User: The target is a flavodoxin domain protein from Rhodobacterales, and the binder is a nanobody, numbered sequentially rather than by an antibody scheme.

Target: MKGAIYFISKYGSTAQYANWIGNASGLPVRCVNNSNVDPMAYDFLVIASPVVFGKLLIGEWVKDNLAAIDGKPVIMVTVSGPQLDPDLDTWLGDSLPPELVSRMKHIALRGRRVFRNLTWYDRLMLRVEAMRARDQSARKEKLEDFDFVDKSCIYPVENLAREMQLSKAAHPHILS

Starting nanobody: EVQLVESGGGLVQAGGSLRLSCVASGIIFSLFHMAWYRQPPGNERDWVATIYAGITKYADSVKGRFTVSRDNAKNTLYLQMNSLEPEDTATYYCWDNTFDIWGQGTLVTVSS

The predicted pose of the binder on its target:
């Protein structure tokens, strides 16, 4: 099957992962803000987005392009904080159309934060979230810088993309 | 490498309860969409329950008796089985949609 990577990035981590996946898989890499190529041109999609304040940033683009995405295999790649948030599942369900959520494959990757490089609004919102934390350790963690961007973490996405590239339409994986 | 390991199976009297666990081991990137299946002796593997995005779905034969849940902090999927019947006797399997992987199974035997 013929595929492509569509991504949105706010602070660079998602773009870095998208480019690494593109180089490893040979898939074209499309920034949704800069690309006119309709997803209809492809048989499967890799869709990559940061999670920002409980929302998947690419959610509106997915909604606007649902006719082109509908019925296609999708690998959804999320980029977020240092640990898997227990609410990530709910946030995906709230950000994306129910049909897509029920059938997509999902890989959660860890990103990077340099607090001083954030917009003033994002810094404010992190401080508000930190005030909601139940203990001092959780408060400090919400405001700390981190860098968990790791090229080796793309291997599951590369493997899934390779499986789809080699697959023919209507030939799902065998379940035993 | 990602592996799924089921546990909590055993022998139980009809009307009893069991809680199955499925622990994911290795480097874990997502356990977003998971399910429980069961294979009764001499039969095909049947769907039991599914969880994704906070949504739970159940086979009609287990509705009201079984509850699927997960603990993302522990990378663990659970199946709470109540009011067990002899027909629930099977090997229970955990499945992950993203990686299309199965555990080795845990045997549940319900005696009358």

How does it sit?

Model: It lies along the target's K105–A108 strand and the nearby helices. In CDR1, F29 meets target I107, C153 and P156, while F32 nestles among D89, L92, V101, M104 and H106. Binder S30 and H33 hydrogen bond to target H106 and S102, respectively. CDR2's Y52 covers target V101 and S102, CDR3's N97, T98 and F99 follow the strand, and framework R70 forms a salt bridge with target D89.

All structures and effects here are computed, not measured, with each effect coming from a comparison of predicted interfaces. Each candidate changes the reference, the best design so far.

User: What do Y52->P in CDR2 and D100->N in CDR3 do?

Model: They are expected to reduce affinity sharply, and no reliable pose emerges. D100 has no steady contact to lose, so losing Y52's ring over target V101 and S102 is the likelier cause.

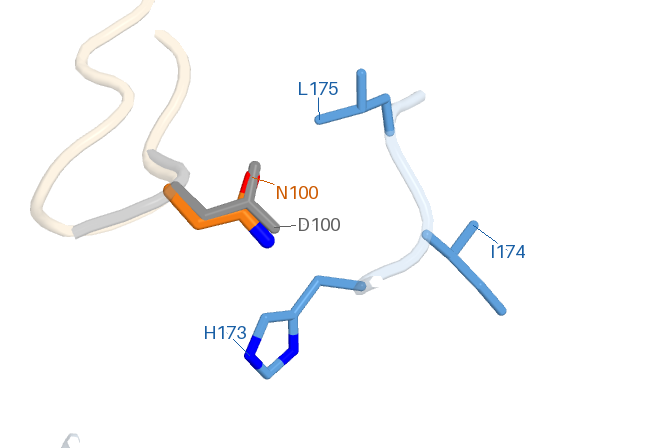
D100->N near target H173, I174 and L175, overlaid on the reference pose, with the old side chain gray, the new orange and target residues blue. Dashes in these pictures mark polar contacts in a single prediction; the description keeps to bonds found in a majority of the models.

User: And F29->T in CDR1?

Model: Predicted affinity rises, and this becomes the reference. T29 gives up target C153 and P156, keeps I107, and gains a backbone-to-backbone hydrogen bond with A108. The smaller residue may let the loop settle against the strand.

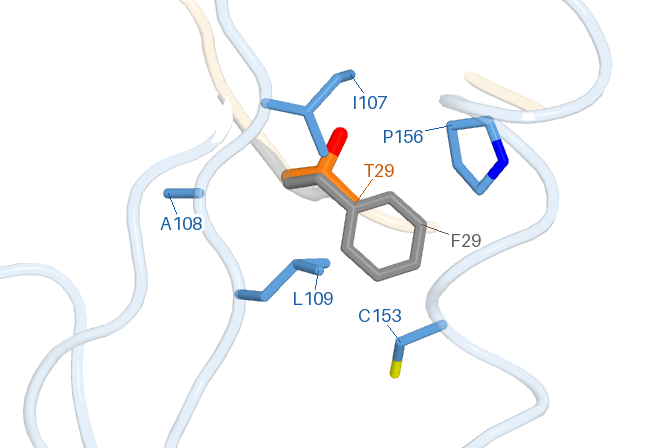
F29->T beside target I107, A108, C153 and P156.

User: How about F32->L with A53->H in CDR2?

Model: This candidate is far inferior by the score and has no dependable pose. Leucine may underfill F32's pocket, or histidine may crowd target D89, G93 and V101, which A53 only grazes.

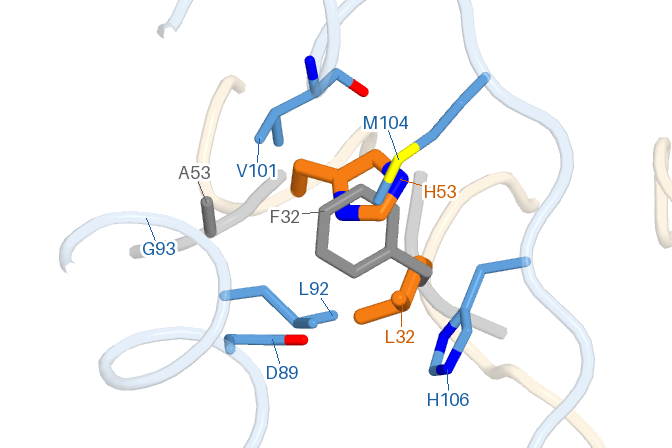
F32->L and A53->H among target D89, L92, G93 and V101.

User: What about S30->F and T98->D?

Model: The pair is predicted to be harmful. F30 trades serine's hydrogen bonds to target H106 for contact with L84, L88 and D89. D98 still bonds to H106 but loses I107 and the backbone bond to K105. Binder T29 and H33 also lose their hydrogen bonds, suggesting a looser hold along the strand.

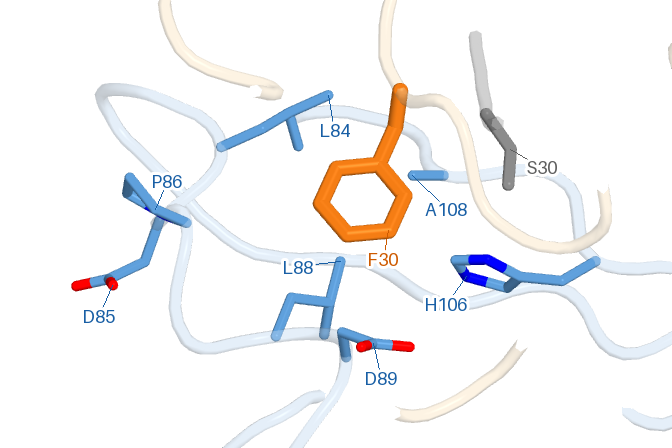
S30->F near target L84, L88, D89 and H106.

User: And F32->V with N97->Q?

Model: Predicted affinity falls. Of F32's partners, the short valine reaches only target H106. Q97 keeps the backbone bond to target K105 but drops the one to M104. New contacts at target L84 and D89 apparently do not compensate.

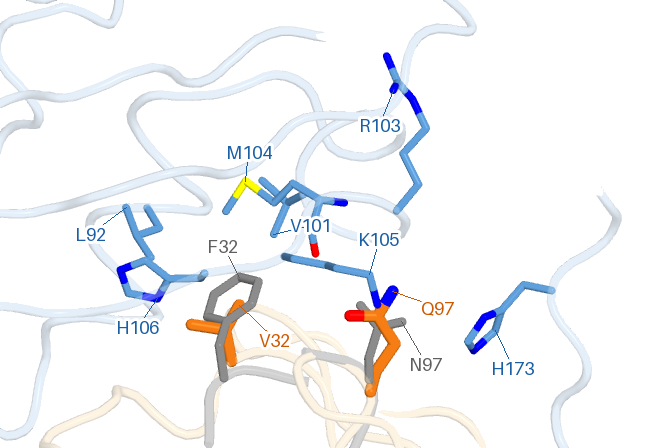
F32->V and N97->Q near target L92, M104, K105 and H106.

User: What happens with S30->G and F32->P?

Model: This is expected to be a weaker binder. G30 loses the hydrogen bonds to target H106, P32 retains only L92 and H106, and the pose shifts. Both changes remove side-chain contact and may reshape CDR1.

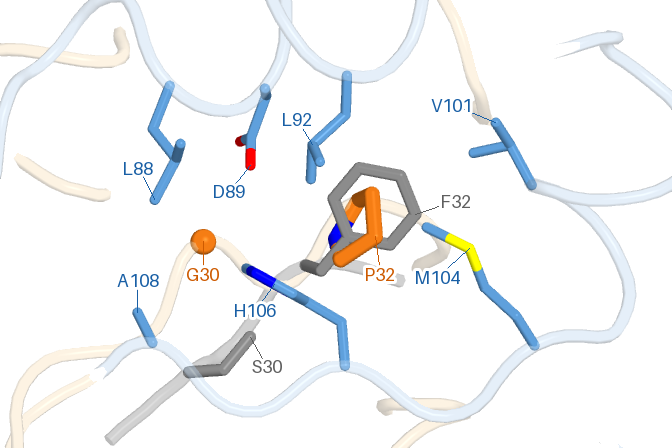
S30->G and F32->P near target L88, L92 and H106.

User: How do T29->Y and K57->D in CDR2 fare?

Model: They are expected to reduce affinity. Y29 lies against target L84 and A108 without the backbone bond, and binder S30 loses its hold on the H106 side chain. Neither residue at 57 contacts the target steadily, so the visible losses are in CDR1.

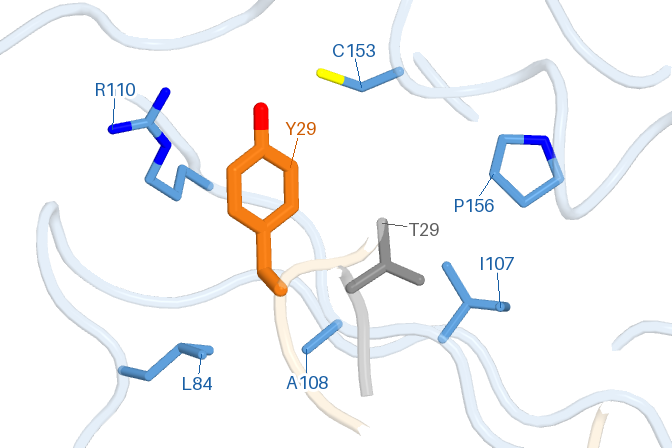
T29->Y near target L84, I107 and A108.

User: And T29->Y with H33->T?

Model: That is predicted to be harmless but about level, so the reference stays. Here Y29 keeps the backbone bond to target A108 and reaches I107, C153 and P156. T33 still bonds to target S102's backbone, with less packing. A ring can therefore fit at 29, and preserving the bond may matter more than size.

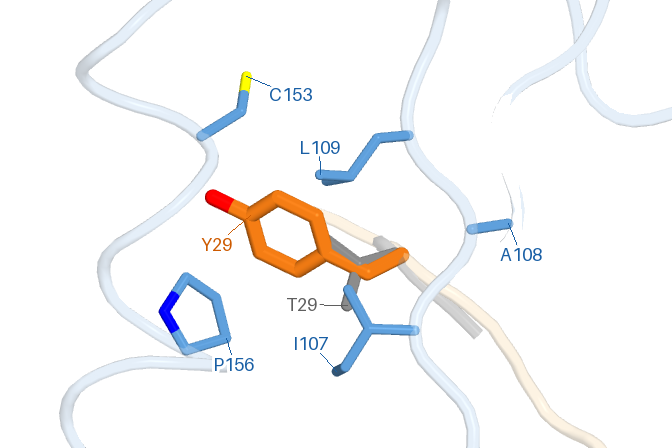
T29->Y beside target I107, A108, C153 and P156.

User: What of Y52->W and F99->D?

Model: Predicted affinity falls steeply, and the pose is uncertain. Tryptophan may be too large beside target V101 and S102, while aspartate replaces a ring against hydrophobic I107 with a charge. Either could be responsible.

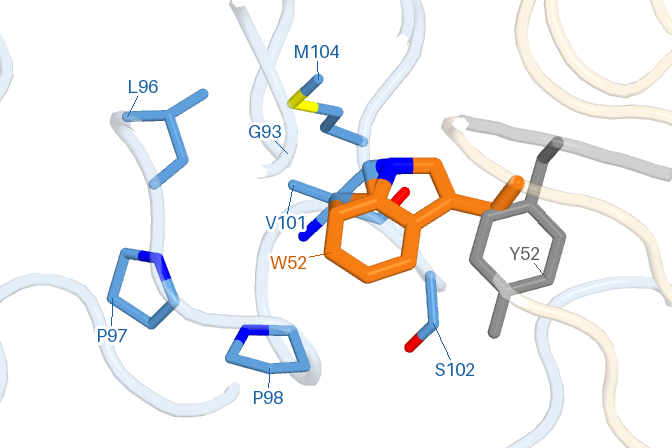
Y52->W near target V101 and S102.

User: And T29->Y with F32->N?

Model: This candidate is inferior by the score. Y29 only brushes the target, without the A108 bond. N32 keeps target L92 and H106 and hydrogen bonds to V101's backbone, but a small polar group is probably a poor substitute in this largely hydrophobic pocket.

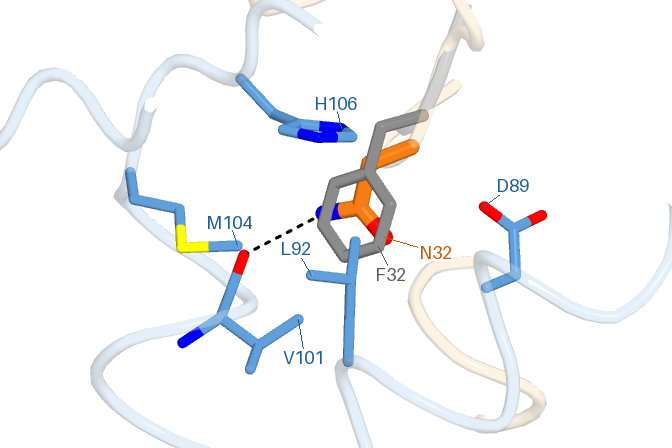
F32->N among target L92, V101 and H106.

User: What do I28->K and S30->I do in CDR1?

Model: They are expected to enhance affinity, and both enter the reference. I30 exchanges the H106 hydrogen bonds for hydrophobic contact with target L84 and L88. Binder T29 still bonds to target A108, though no longer backbone to backbone. K28, like I28, only skims the surface, so I30 is the likelier contributor.

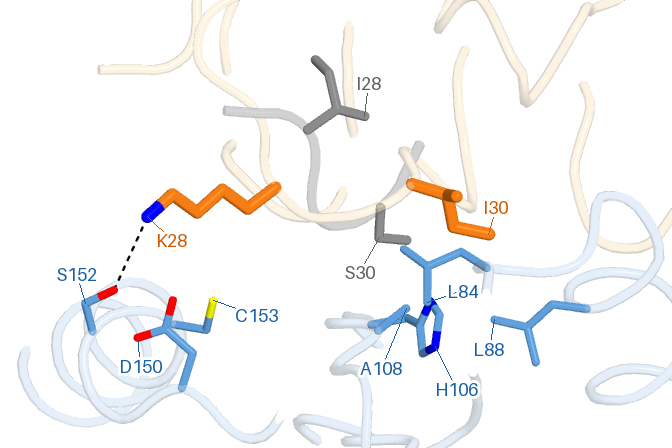
I28->K and S30->I near target L84, L88, A108 and S152.

User: How about K28->T and N97->L?

Model: The pair is predicted to be helpful and is carried forward. L97 loses the bond to target M104 but keeps the backbone bond to K105 and rests against that residue, plausibly along the lysine's hydrocarbon stem. T28 remains peripheral, while binder T29 gains packing with target A108.

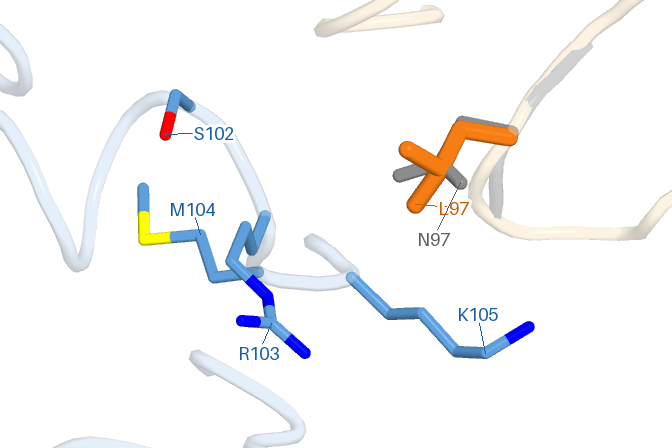
N97->L beside target M104 and K105.

User: And T29->I with Y52->F?

Model: This is expected to be a much weaker binder. I29 lacks threonine's hydroxyl and loses the bond and packing with target A108, and binder L97 loses its packing with K105. F52 keeps tyrosine's contacts with target V101 and S102, which points toward position 29 without clearing 52.

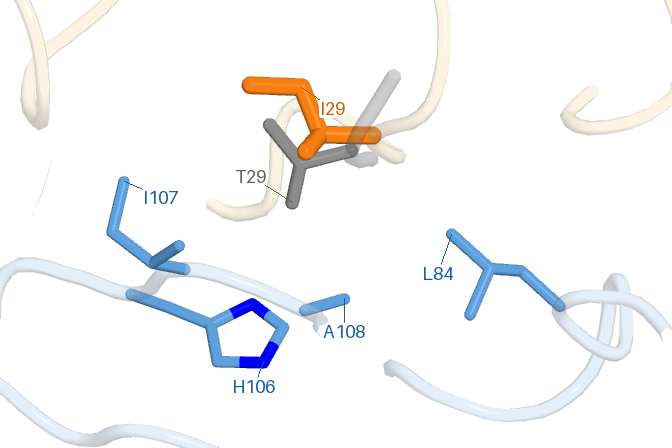
T29->I near target L84 and A108.

User: What about F32->R and L97->Y?

Model: Predicted affinity falls. R32 forms a salt bridge with target D89 and touches L88, but abandons the rest of the pocket. Y97 gains a bond to target R103 and loses the one to K105. Binder T29 also lets go of target A108, so the new polar contacts seem a poor trade.

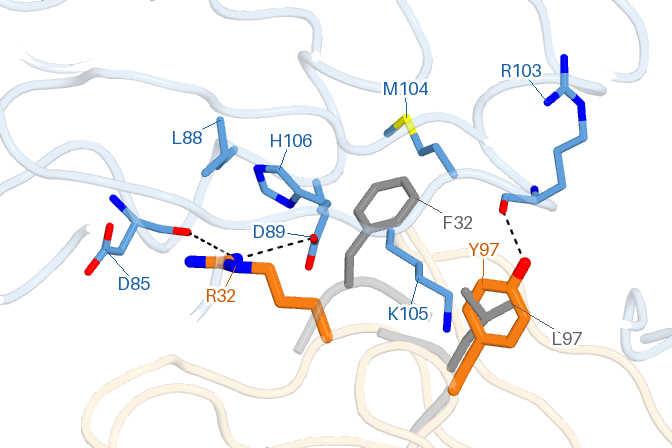
F32->R and L97->Y near target D89, R103 and K105.

User: And T29->P with H33->V?

Model: They are predicted to be very harmful, leaving no trustworthy pose. The changes may disrupt CDR1's bonds to target A108 and S102, since both new side chains are nonpolar and proline constrains the backbone.

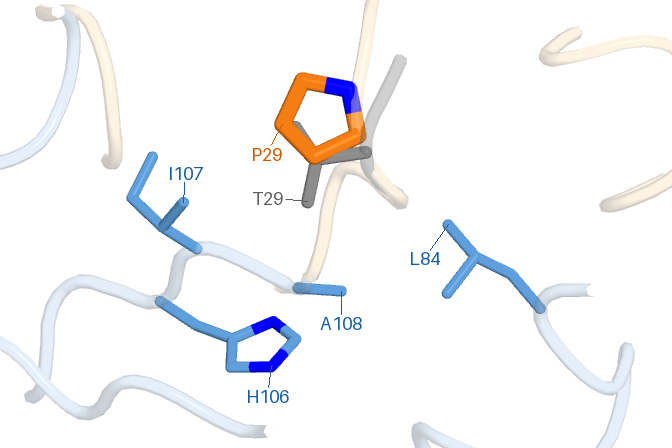
T29->P near target I107 and A108, overlaid on the reference pose.

User: How do T98->S and F99->M fare?

Model: They are expected to reduce affinity greatly. S98 keeps the bond to target H106, but both new residues lose I107, with M99 touching P156 instead. The backbone bonds from binder 97 and 98 to target K105 also disappear. Threonine's methyl and phenylalanine's ring may help hold CDR3 against the strand.

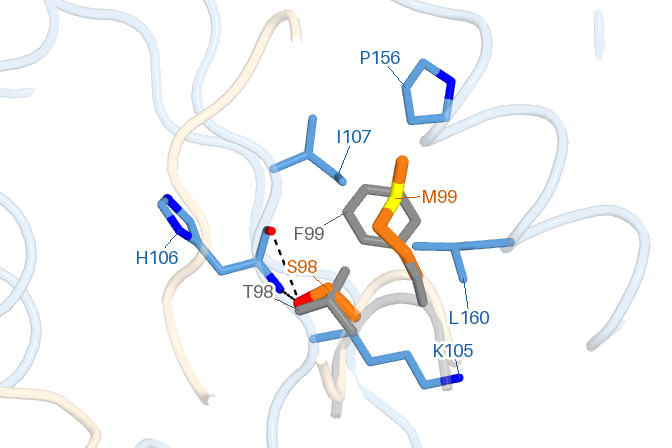
T98->S and F99->M near target K105, I107 and P156.

User: Which design comes out best?

Model: The one carrying I28->T, F29->T, S30->I and N97->L. It is far superior to the start by the score, with a confidently predicted interface.

Final nanobody: EVQLVESGGGLVQAGGSLRLSCVASGITTILFHMAWYRQPPGNERDWVATIYAGITKYADSVKGRFTVSRDNAKNTLYLQMNSLEPEDTATYYCWDLTFDIWGQGTLVTVSS

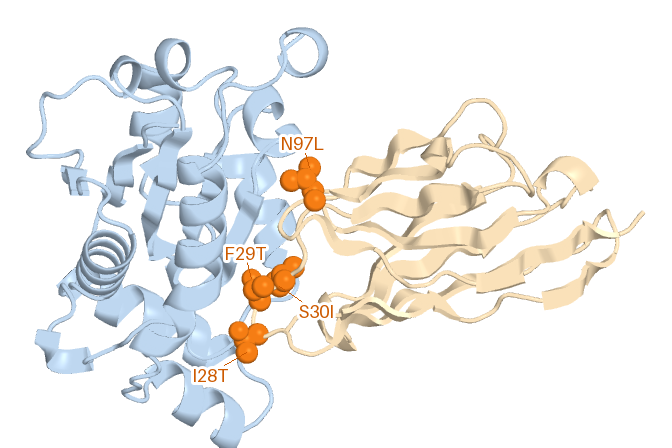
The whole final complex, with the target pale blue, the binder pale orange and the side chains that differ from the start as orange spheres.

User: What does this target want from a binder?

Model: The predictions favor hydrogen bonds to the target's exposed backbone, flanked by hydrophobic packing. Binder T29 bonds to A108, H33 to S102, L97 to K105, and T98 to K105 and H106. Threonine suits 29 and 98, and an aliphatic side chain suits 30, against target L84 and L88, and 97, against K105.

They also favor keeping the rings: F32 in the pocket around target L92 and H106, Y52 over V101 and S102, and F99 against I107. Framework R70 and N72 add polar contacts with target D89, while binder 28 is peripheral.

Avoid shrinking or charging 32, putting proline in the contacting loops, or giving up the bonds to the strand. Only F29->T is assessed alone, so the other preferences are inferences from paired changes.